# Substitutions in a nanobody against a Chloroflexota cysteine methyltransferase

The starting design is a 122-residue nanobody (VHH), modelled against a cysteine methyltransferase from Chloroflexota. Every structure and outcome here is a computational prediction, not an assay result.

Target sequence: MNEQAASPELPLYERIYALVCQIPPGRVATYGQIANIVGGCSARLVGYAMAALRNMERPEVPWQRVINRSGKISIHDPIGKYHQRELLEQEGVYFDRNDQIDFKEFGWLGPP

Starting nanobody: QVQLAESGGGLVQAGGSLRLSCAASGRTFSLAVMGWFRQAPGKERDFVAGISARSGRRYYADSVKGRFTITRDNYKNTLYLQMDSLKPEDTAVYYCKGVAVYPNSYVYTDVWGQGTLVTVSS

Predicted starting complex, target first:
Amino acid sequence: MNEQAASPELPLYERIYALVCQIPPGRVATYGQIANIVGGCSARLVGYAMAALRNMERPEVPWQRVINRSGKISIHDPIGKYHQRELLEQEGVYFDRNDQIDFKEFGWLGPP
Amino acid sequence: QVQLAESGGGLVQAGGSLRLSCAASGRTFSLAVMGWFRQAPGKERDFVAGISARSGRRYYADSVKGRFTITRDNYKNTLYLQMDSLKPEDTAVYYCKGVAVYPNSYVYTDVWGQGTLVTVSS
């Protein structure tokens, strides 16, 4: 069971969001990493939870810090992809010439 | 709310040029990324070009590189697509898209224009 990512009374999406809020600026996590820590959900469900933030009043959730296991942005829509990239670059995250983020440099180690 | 309105479409002969405009009303300086998509009859909507507001980075689909140029006029709150060396394969409805963000919030919304038809005759 994840330590304190969220109270067990919270809906699954709220537990995902609570954990994502712990990712520091300039660090990234994978969908799978989030799913494993929260428990009881898949990386794909984490992806749906991030997508559901569009048009939600959850300005505090740093959805941009969640990427796929290849170190790339998963959003298929190019405009959405470039938006996430701009947010991450604003936090000091670097994309190499293959549009990949180096997890050794920028990977989140998980909650303390 | 932010609204996007395209103009500049029409009929043009192959090899010709057109310039599309996308006027943003509302908080246009808060559009983080803007771009153009196109949809030919019976096909999916395809990315054409994009521009990021903060970095100024421009992106192009391989099929239009060297022929199309995306620019943004922040003073007029208008996105442009200059289309040169047009081919019949460029015939489509062209749509403007943006990511609208609001000051002091991470809330954002995808915004689409209504589209403008470009027809390139042989």
């Amino acid at each position: 069971m994840n330590e304190q990512a969220a109270s067990p009374e919270l809906p699954l999406y709220e537990r995902i969001y609570a954990l994502v809020c712990q990712i520091p600026p300039g660090r990234v996590a994978t969908y799978g990493q989030i799913a494993n820590i929260v428990g009881g959900c898949s990386a794909r469900l984490v992806g749906y939870a991030m997508a559901a933030l569009r048009n939600m009043e959850r300005p505090e959730v740093p959805w941009q810090r969640v990427i796929n296991r290849s170190g790339k942005i998963s959003i298929h829509d190019p405009i959405g992809k470039y938006h996430q990239r701009e947010l991450l670059e604003q936090e000091g995250v670097y994309f190499d010439r293959n549009d990949q983020i180096d997890f050794k440099e920028f990977g989140w180690l998980g909650p303390p | 709310q932010v609204q996007l309105a395209e103009s500049g479409g029409g009929l043009v002969q192959a090899g010709g040029s057109l310039r599309l405009s996308c006027a943003a009303s509302g908080r246009t300086f808060s559009l983080a990324v803007m771009g153009w998509f196109r949809q030919a009859p019976g096909k999916e909507r395809d990315f054409v070009a994009g521009i990021s507001a903060r970095s100024g980075r421009r992106y192009y689909a391989d099929s239009v590189k060297g022929r199309f140029t995306i620019t943004r006029d922040n003073y007029k709150n208008t996105l442009y697509l200059q289309m040169d060396s047009l081919k019949p394969e460029d015939t489509a409805v062209y749509y403007c898209k943006g990511v609208a963000v609001y000051p002091n919030s991470y809330v954002y919304t995808d915004v689409w224009g209504q589209g403008t038809l470009v027809t390139v005759s042989s």

Numbering is sequential along each chain. The nanobody's Val33, Phe37, Phe47 and Tyr59 cover a helical target patch formed by Pro78, Ile79, Tyr82 and His83. CDR2 meets the target's Glu86 and Glu89, while CDR3 reaches its Pro59 and Trp63 and forms salt bridges with its Asp77 and Arg54. Each candidate is built on, and compared with, the best design so far, the incumbent.

## 1. Tyr59→Leu

This CDR2 substitution ranks far lower. Tyrosine packs against the target's Tyr82, whereas the leucine variant has no reliable pose. A branched aliphatic side chain may be a poor replacement for the broad ring.

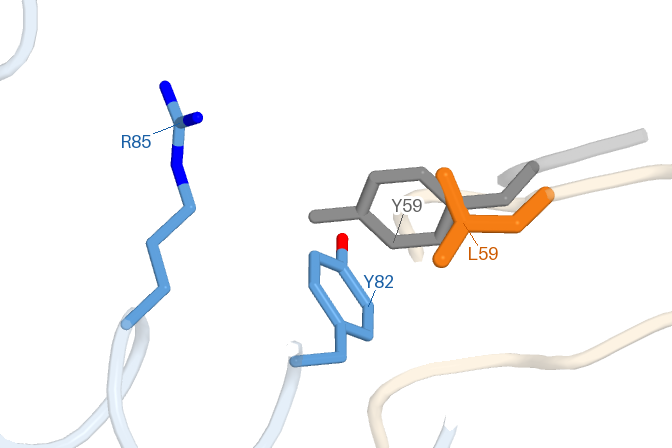
Tyr59→Leu near Tyr82 and Arg85, with the old side chain gray, the new one orange and target residues blue. Throughout, dashed lines are the polar contacts of just the one model drawn; the text counts only contacts that most of the models share.

## 2. Gly35→Pro

Changing this CDR1 glycine is predicted to be very harmful. Gly35 only grazes the target's Ile79, yet with proline the complex cannot be placed confidently. Proline adds bulk and restricts the backbone, and either could be responsible.

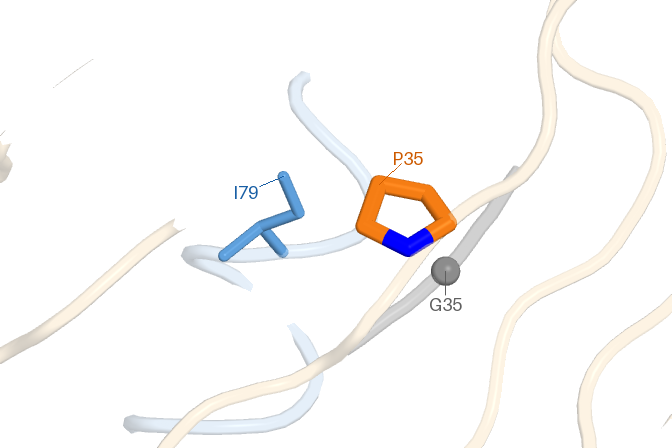
Gly35→Pro beside the target's Ile79.

## 3. Ser52→Val

Predicted affinity is higher with valine at this CDR2 position, giving a new incumbent. Serine hydrogen-bonds to the target's Glu86, while valine only packs against it. The nanobody's Ser55 also loses its hydrogen bonds to Glu86, and its Tyr106 shifts from the target's Pro59 to Val61. Nonpolar packing may suit this spot better, since hydrogen bonds to an exposed carboxylate compete with water.

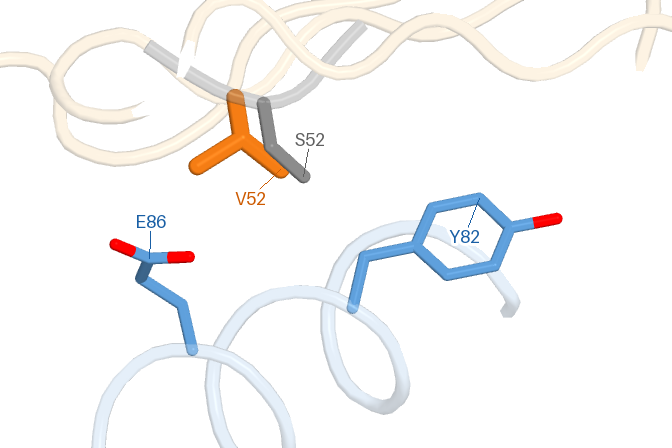
Ser52→Val with the target's Tyr82 and Glu86.

## 4. Val107→Gly

This CDR3 substitution is superior by the score and is carried forward. Valine rests on the target's Pro59, while glycine makes no lasting contact. Losing a contact does not explain a gain, though glycine's flexibility might let neighbouring residues settle better.

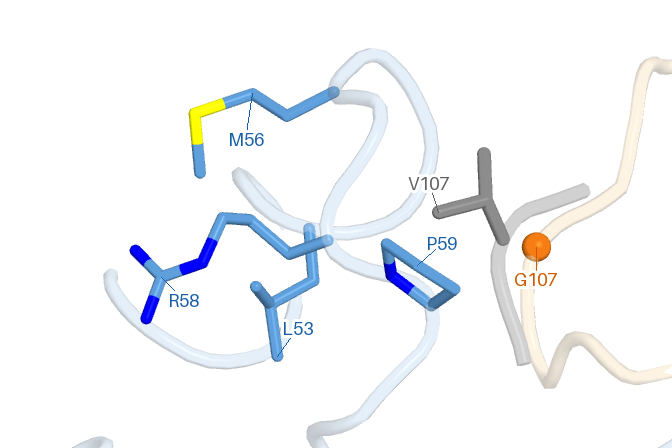
Val107→Gly near the target's Leu53, Met56, Arg58 and Pro59.

## 5. Gly35→Arg/Ser55→Asn

The pair ranks far below the incumbent. Gly35 in CDR1 and Ser55 in CDR2 lightly touch the target's Ile79 and Glu86, respectively, and the variant has no dependable pose. A large, charged residue beside Ile79 is the likelier problem, although neither change is isolated.

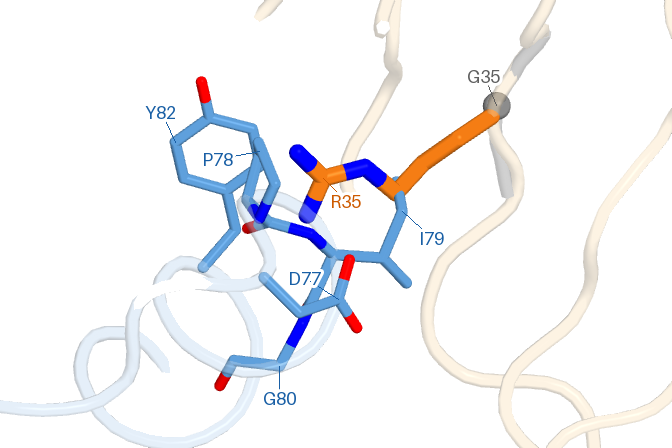
Gly35→Arg, laid onto the earlier design's pose, with target residues Asp77, Pro78, Ile79, Gly80 and Tyr82.

## 6. Arg57→Asn

This CDR2 change is predicted to be harmless but no improvement, so the incumbent stays. Arginine forms a salt bridge with the target's Glu89 while lying near its like-charged Arg85. Asparagine engages neither, so the lost attraction and repulsion may roughly cancel.

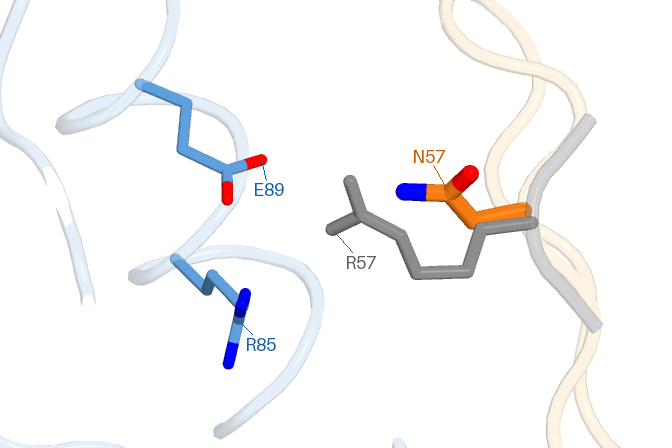
Arg57→Asn with the target's Arg85 and Glu89.

## 7. Leu31→Val/Ala32→Ser

Together these CDR1 substitutions are predicted to be helpful, and both are kept. Position 31 makes no steady contact before or after. Ala32 merely brushes the target's His83, whereas serine packs against it and adds a hydrogen bond. That is a plausible source of the gain, but the valine's share is unknown.

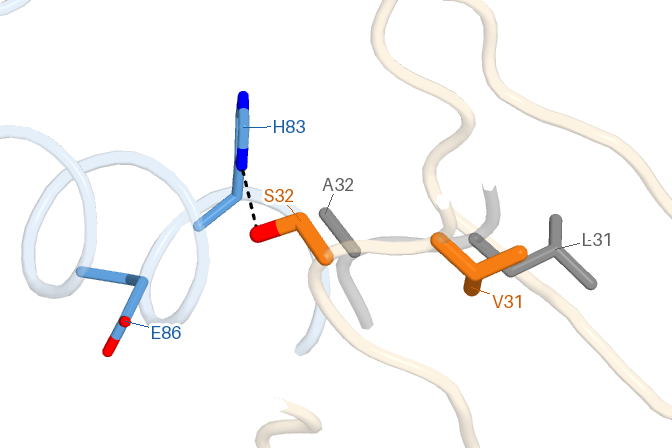
Leu31→Val/Ala32→Ser near the target's His83 and Glu86.

## 8. Tyr108→Trp

Predicted affinity is about the same with tryptophan at this CDR3 position, and tyrosine stays. Both rings pack against the target's Arg54, Trp63 and His83. Tryptophan also reaches the target's Gly80 but gives up a hydrogen bond to Arg54, perhaps an even trade.

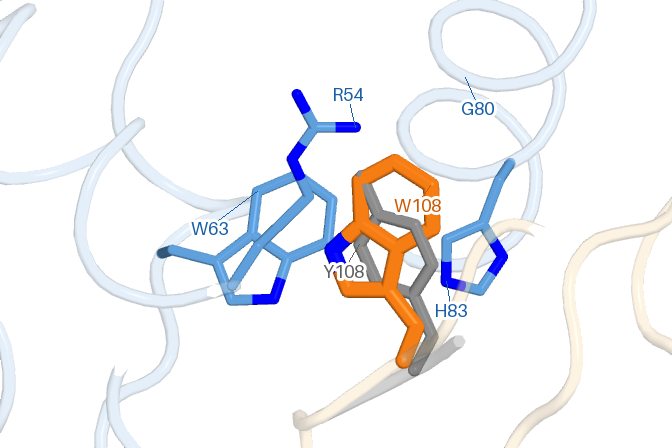
Tyr108→Trp among the target's Arg54, Trp63, Gly80 and His83.

## 9. Gly35→Leu/Val99→Leu

This candidate is greatly inferior by the score. In the incumbent, Gly35 skims the target's Ile79, and CDR3's Val99 packs on Ile79 and His83. With both leucines, no convincing pose emerges. Every replacement of Gly35 so far accompanies this result, suggesting little room there, though Leu99 could contribute.

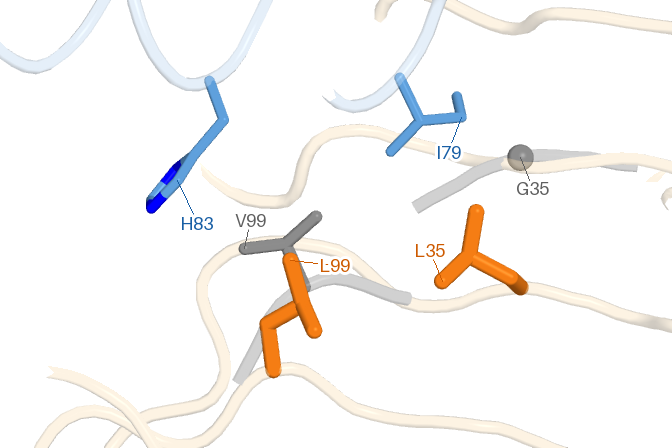
Gly35→Leu/Val99→Leu with the target's Ile79 and His83.

## 10. Ala53→Trp/Val99→Ile

The combination ranks higher and becomes the incumbent. Position 53 in CDR2 has no consistent target contact as either residue. Ile99 touches the target's Ile79 and His83, just as valine does. Its extra carbon may fill the space better while retaining valine's β-branching, but an indirect effect of Trp53 is also possible.

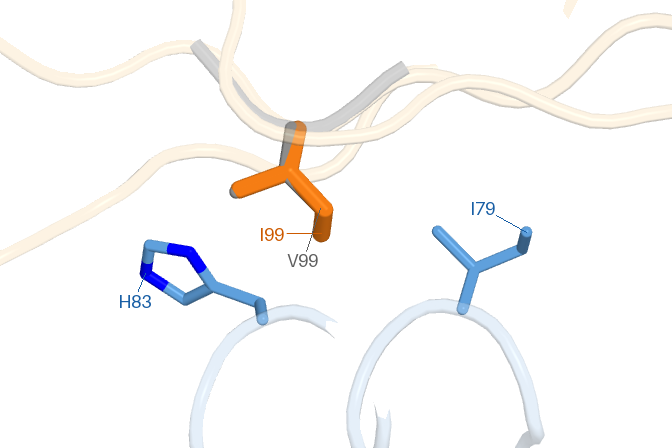
Val99→Ile against the target's Ile79 and His83.

## 11. Ser32→Leu/Ser105→Phe

Predicted affinity is much lower with this pair. Leu32 still touches the target's His83 but cannot supply serine's hydrogen bond. In CDR3, Ser105 rests on the target's Pro59, whereas phenylalanine meets its Glu57. Next door, Tyr106 loses a backbone hydrogen bond to Pro59 and its packing on the target's Glu60 and Val61. Both sites are disturbed, so either substitution could account for the drop.

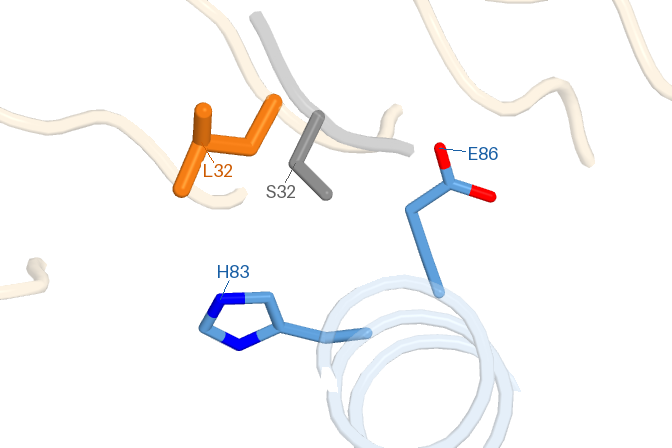
Ser32→Leu near the target's His83 and Glu86.

## 12. Tyr59→Gly/Tyr106→Pro

These substitutions are jointly predicted to be severely harmful. Gly59 hardly reaches the target's Tyr82, which tyrosine packs against.

In the incumbent, Tyr106 lies along the target's Glu60, Val61, Pro62 and Gln64. It also makes backbone-mediated hydrogen bonds with Pro59 and Trp63, and another hydrogen bond to Arg65. Proline, which has no backbone NH to donate, touches only the target's Glu57 and Pro59, and the nanobody's Ser105 leaves Pro59. Both aromatic losses probably matter, though their effects are not separated.

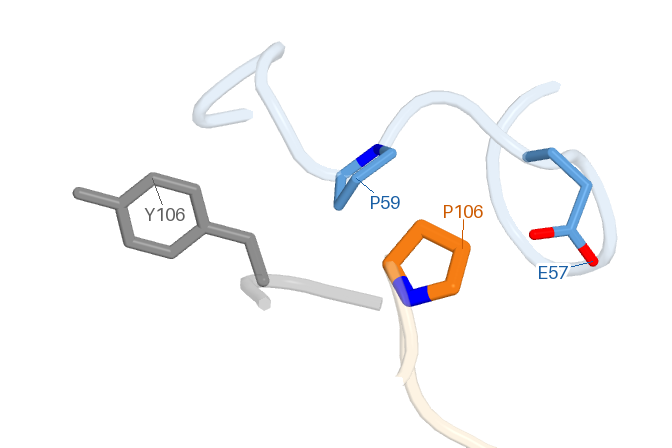
Tyr106→Pro with the target's Glu57 and Pro59, the old binder laid onto the new pose.

## 13. Tyr106→Ile

Isoleucine ranks lower than tyrosine here. It packs only on the target's Val61 and Trp63, keeping none of tyrosine's hydrogen bonds, and the nanobody's Ser105 again loses the target's Pro59. Hydrophobicity alone seems insufficient: a flat ring may be what holds this part of CDR3 against the target's loop.

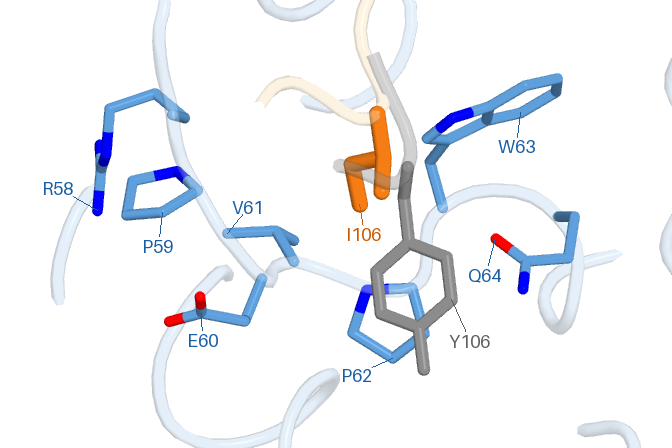
Tyr106→Ile along the target stretch from Arg58 to Gln64.

## 14. Asp110→Thr

By the score, this CDR3 substitution is level with the incumbent, and it is not kept. Aspartate forms a salt bridge with the target's Arg54, while threonine has no stable contact. The bridge appears to contribute little overall.

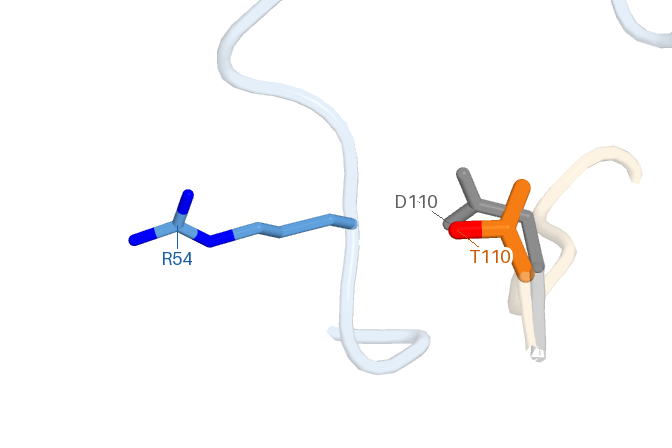
Asp110→Thr near the target's Arg54.

## 15. Asp110→Glu

Glutamate leaves the ranking essentially unchanged, so aspartate remains. The longer acid loses the bridge to the target's Arg54 and approaches its like-charged Asp77. That looks unfavorable, and the lack of a penalty suggests a tolerant position, perhaps because water screens the charges.

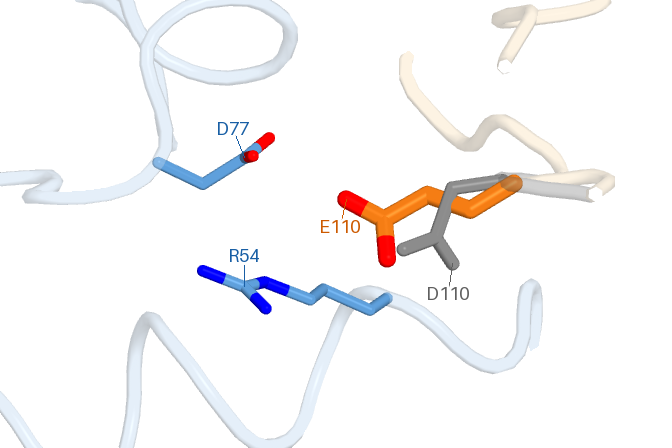
Asp110→Glu with the target's Arg54 and Asp77.

## 16. Tyr102→Glu

This CDR3 substitution is predicted to be neutral and is not adopted. Both side chains pack against the target's Met56. Glutamate's methylene groups may provide enough surface, so this contact seems not to need a ring.

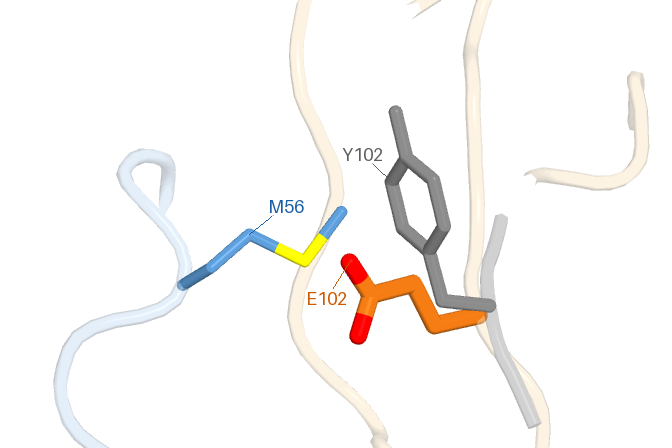
Tyr102→Glu beside the target's Met56.

## 17. Tyr106→Phe

Predicted affinity holds roughly steady with phenylalanine, leaving the incumbent in place. The ring keeps tyrosine's packing and the backbone-mediated hydrogen bonds with the target's Pro59 and Trp63. Only the bond to its Arg65 goes, implying that the hydroxyl is dispensable.

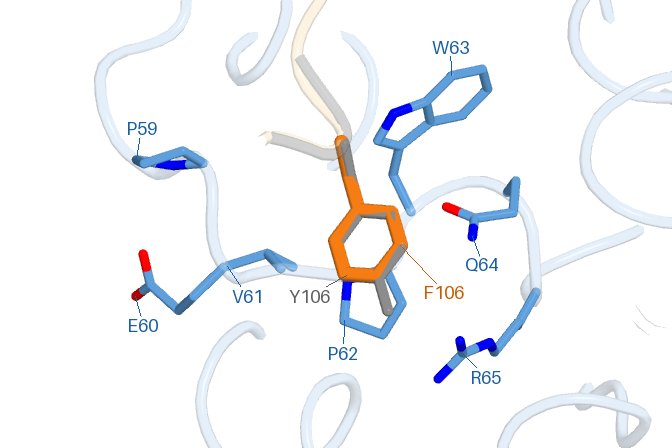
Tyr106→Phe along the target stretch from Pro59 to Arg65.

## 18. Tyr106→Trp

The tryptophan candidate ranks alongside the incumbent without replacing it. It preserves the same contacts as phenylalanine, likewise lacks the bond to the target's Arg65, and adds packing on its Leu87. The site appears to accept a larger ring without rewarding it.

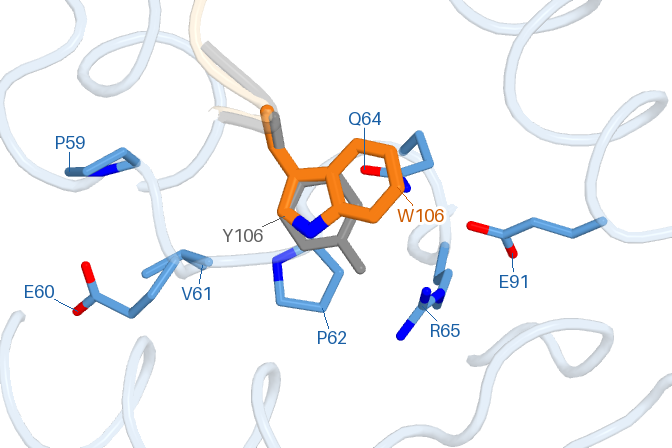
Tyr106→Trp with the target's Pro59, Glu60, Val61, Pro62, Gln64, Arg65 and Glu91.

## The final design and what the target wants

The best design is candidate 10, carrying Leu31→Val/Ala32→Ser/Ser52→Val/Ala53→Trp/Val99→Ile/Val107→Gly. It ranks far higher than the start, and its interface is predicted with confidence.

Final nanobody: QVQLAESGGGLVQAGGSLRLSCAASGRTFSVSVMGWFRQAPGKERDFVAGIVWRSGRRYYADSVKGRFTITRDNYKNTLYLQMDSLKPEDTAVYYCKGIAVYPNSYGYTDVWGQGTLVTVSS

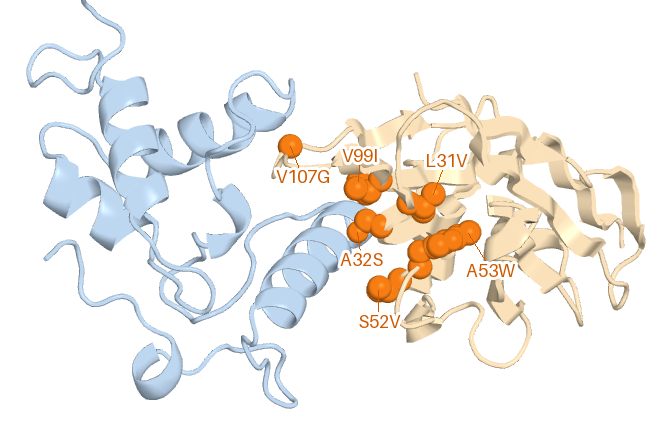
The final complex, with the target pale blue, the nanobody pale orange and side chains that differ from the start as orange spheres.

The predictions favor close, largely nonpolar coverage of the target's Pro78, Ile79, Tyr82 and His83. On the nanobody, that means glycine at 35, tyrosine at 59 and an aromatic at 108, supported by the untested Val33, Phe37 and Phe47. Valine is preferred to serine at 52, against the target's Glu86. Ser32 and Ile99 appear to suit this patch too, though each arrives with a second substitution.

Along the target's Pro59 to Gln64, the predictions favor an aromatic at nanobody position 106 that preserves the backbone hydrogen bonds. Tyrosine, phenylalanine and tryptophan serve about equally, and glycine is preferred to valine at 107. The nanobody's positions 57, 102 and 110 tolerate the changes tried, while its Lys97 bridge to the target's Asp77 is untested.

The changes to avoid, as modelled, are adding bulk at 35, removing the ring at 59 or 106, and putting bulky nonpolar residues at 32 and 105 together.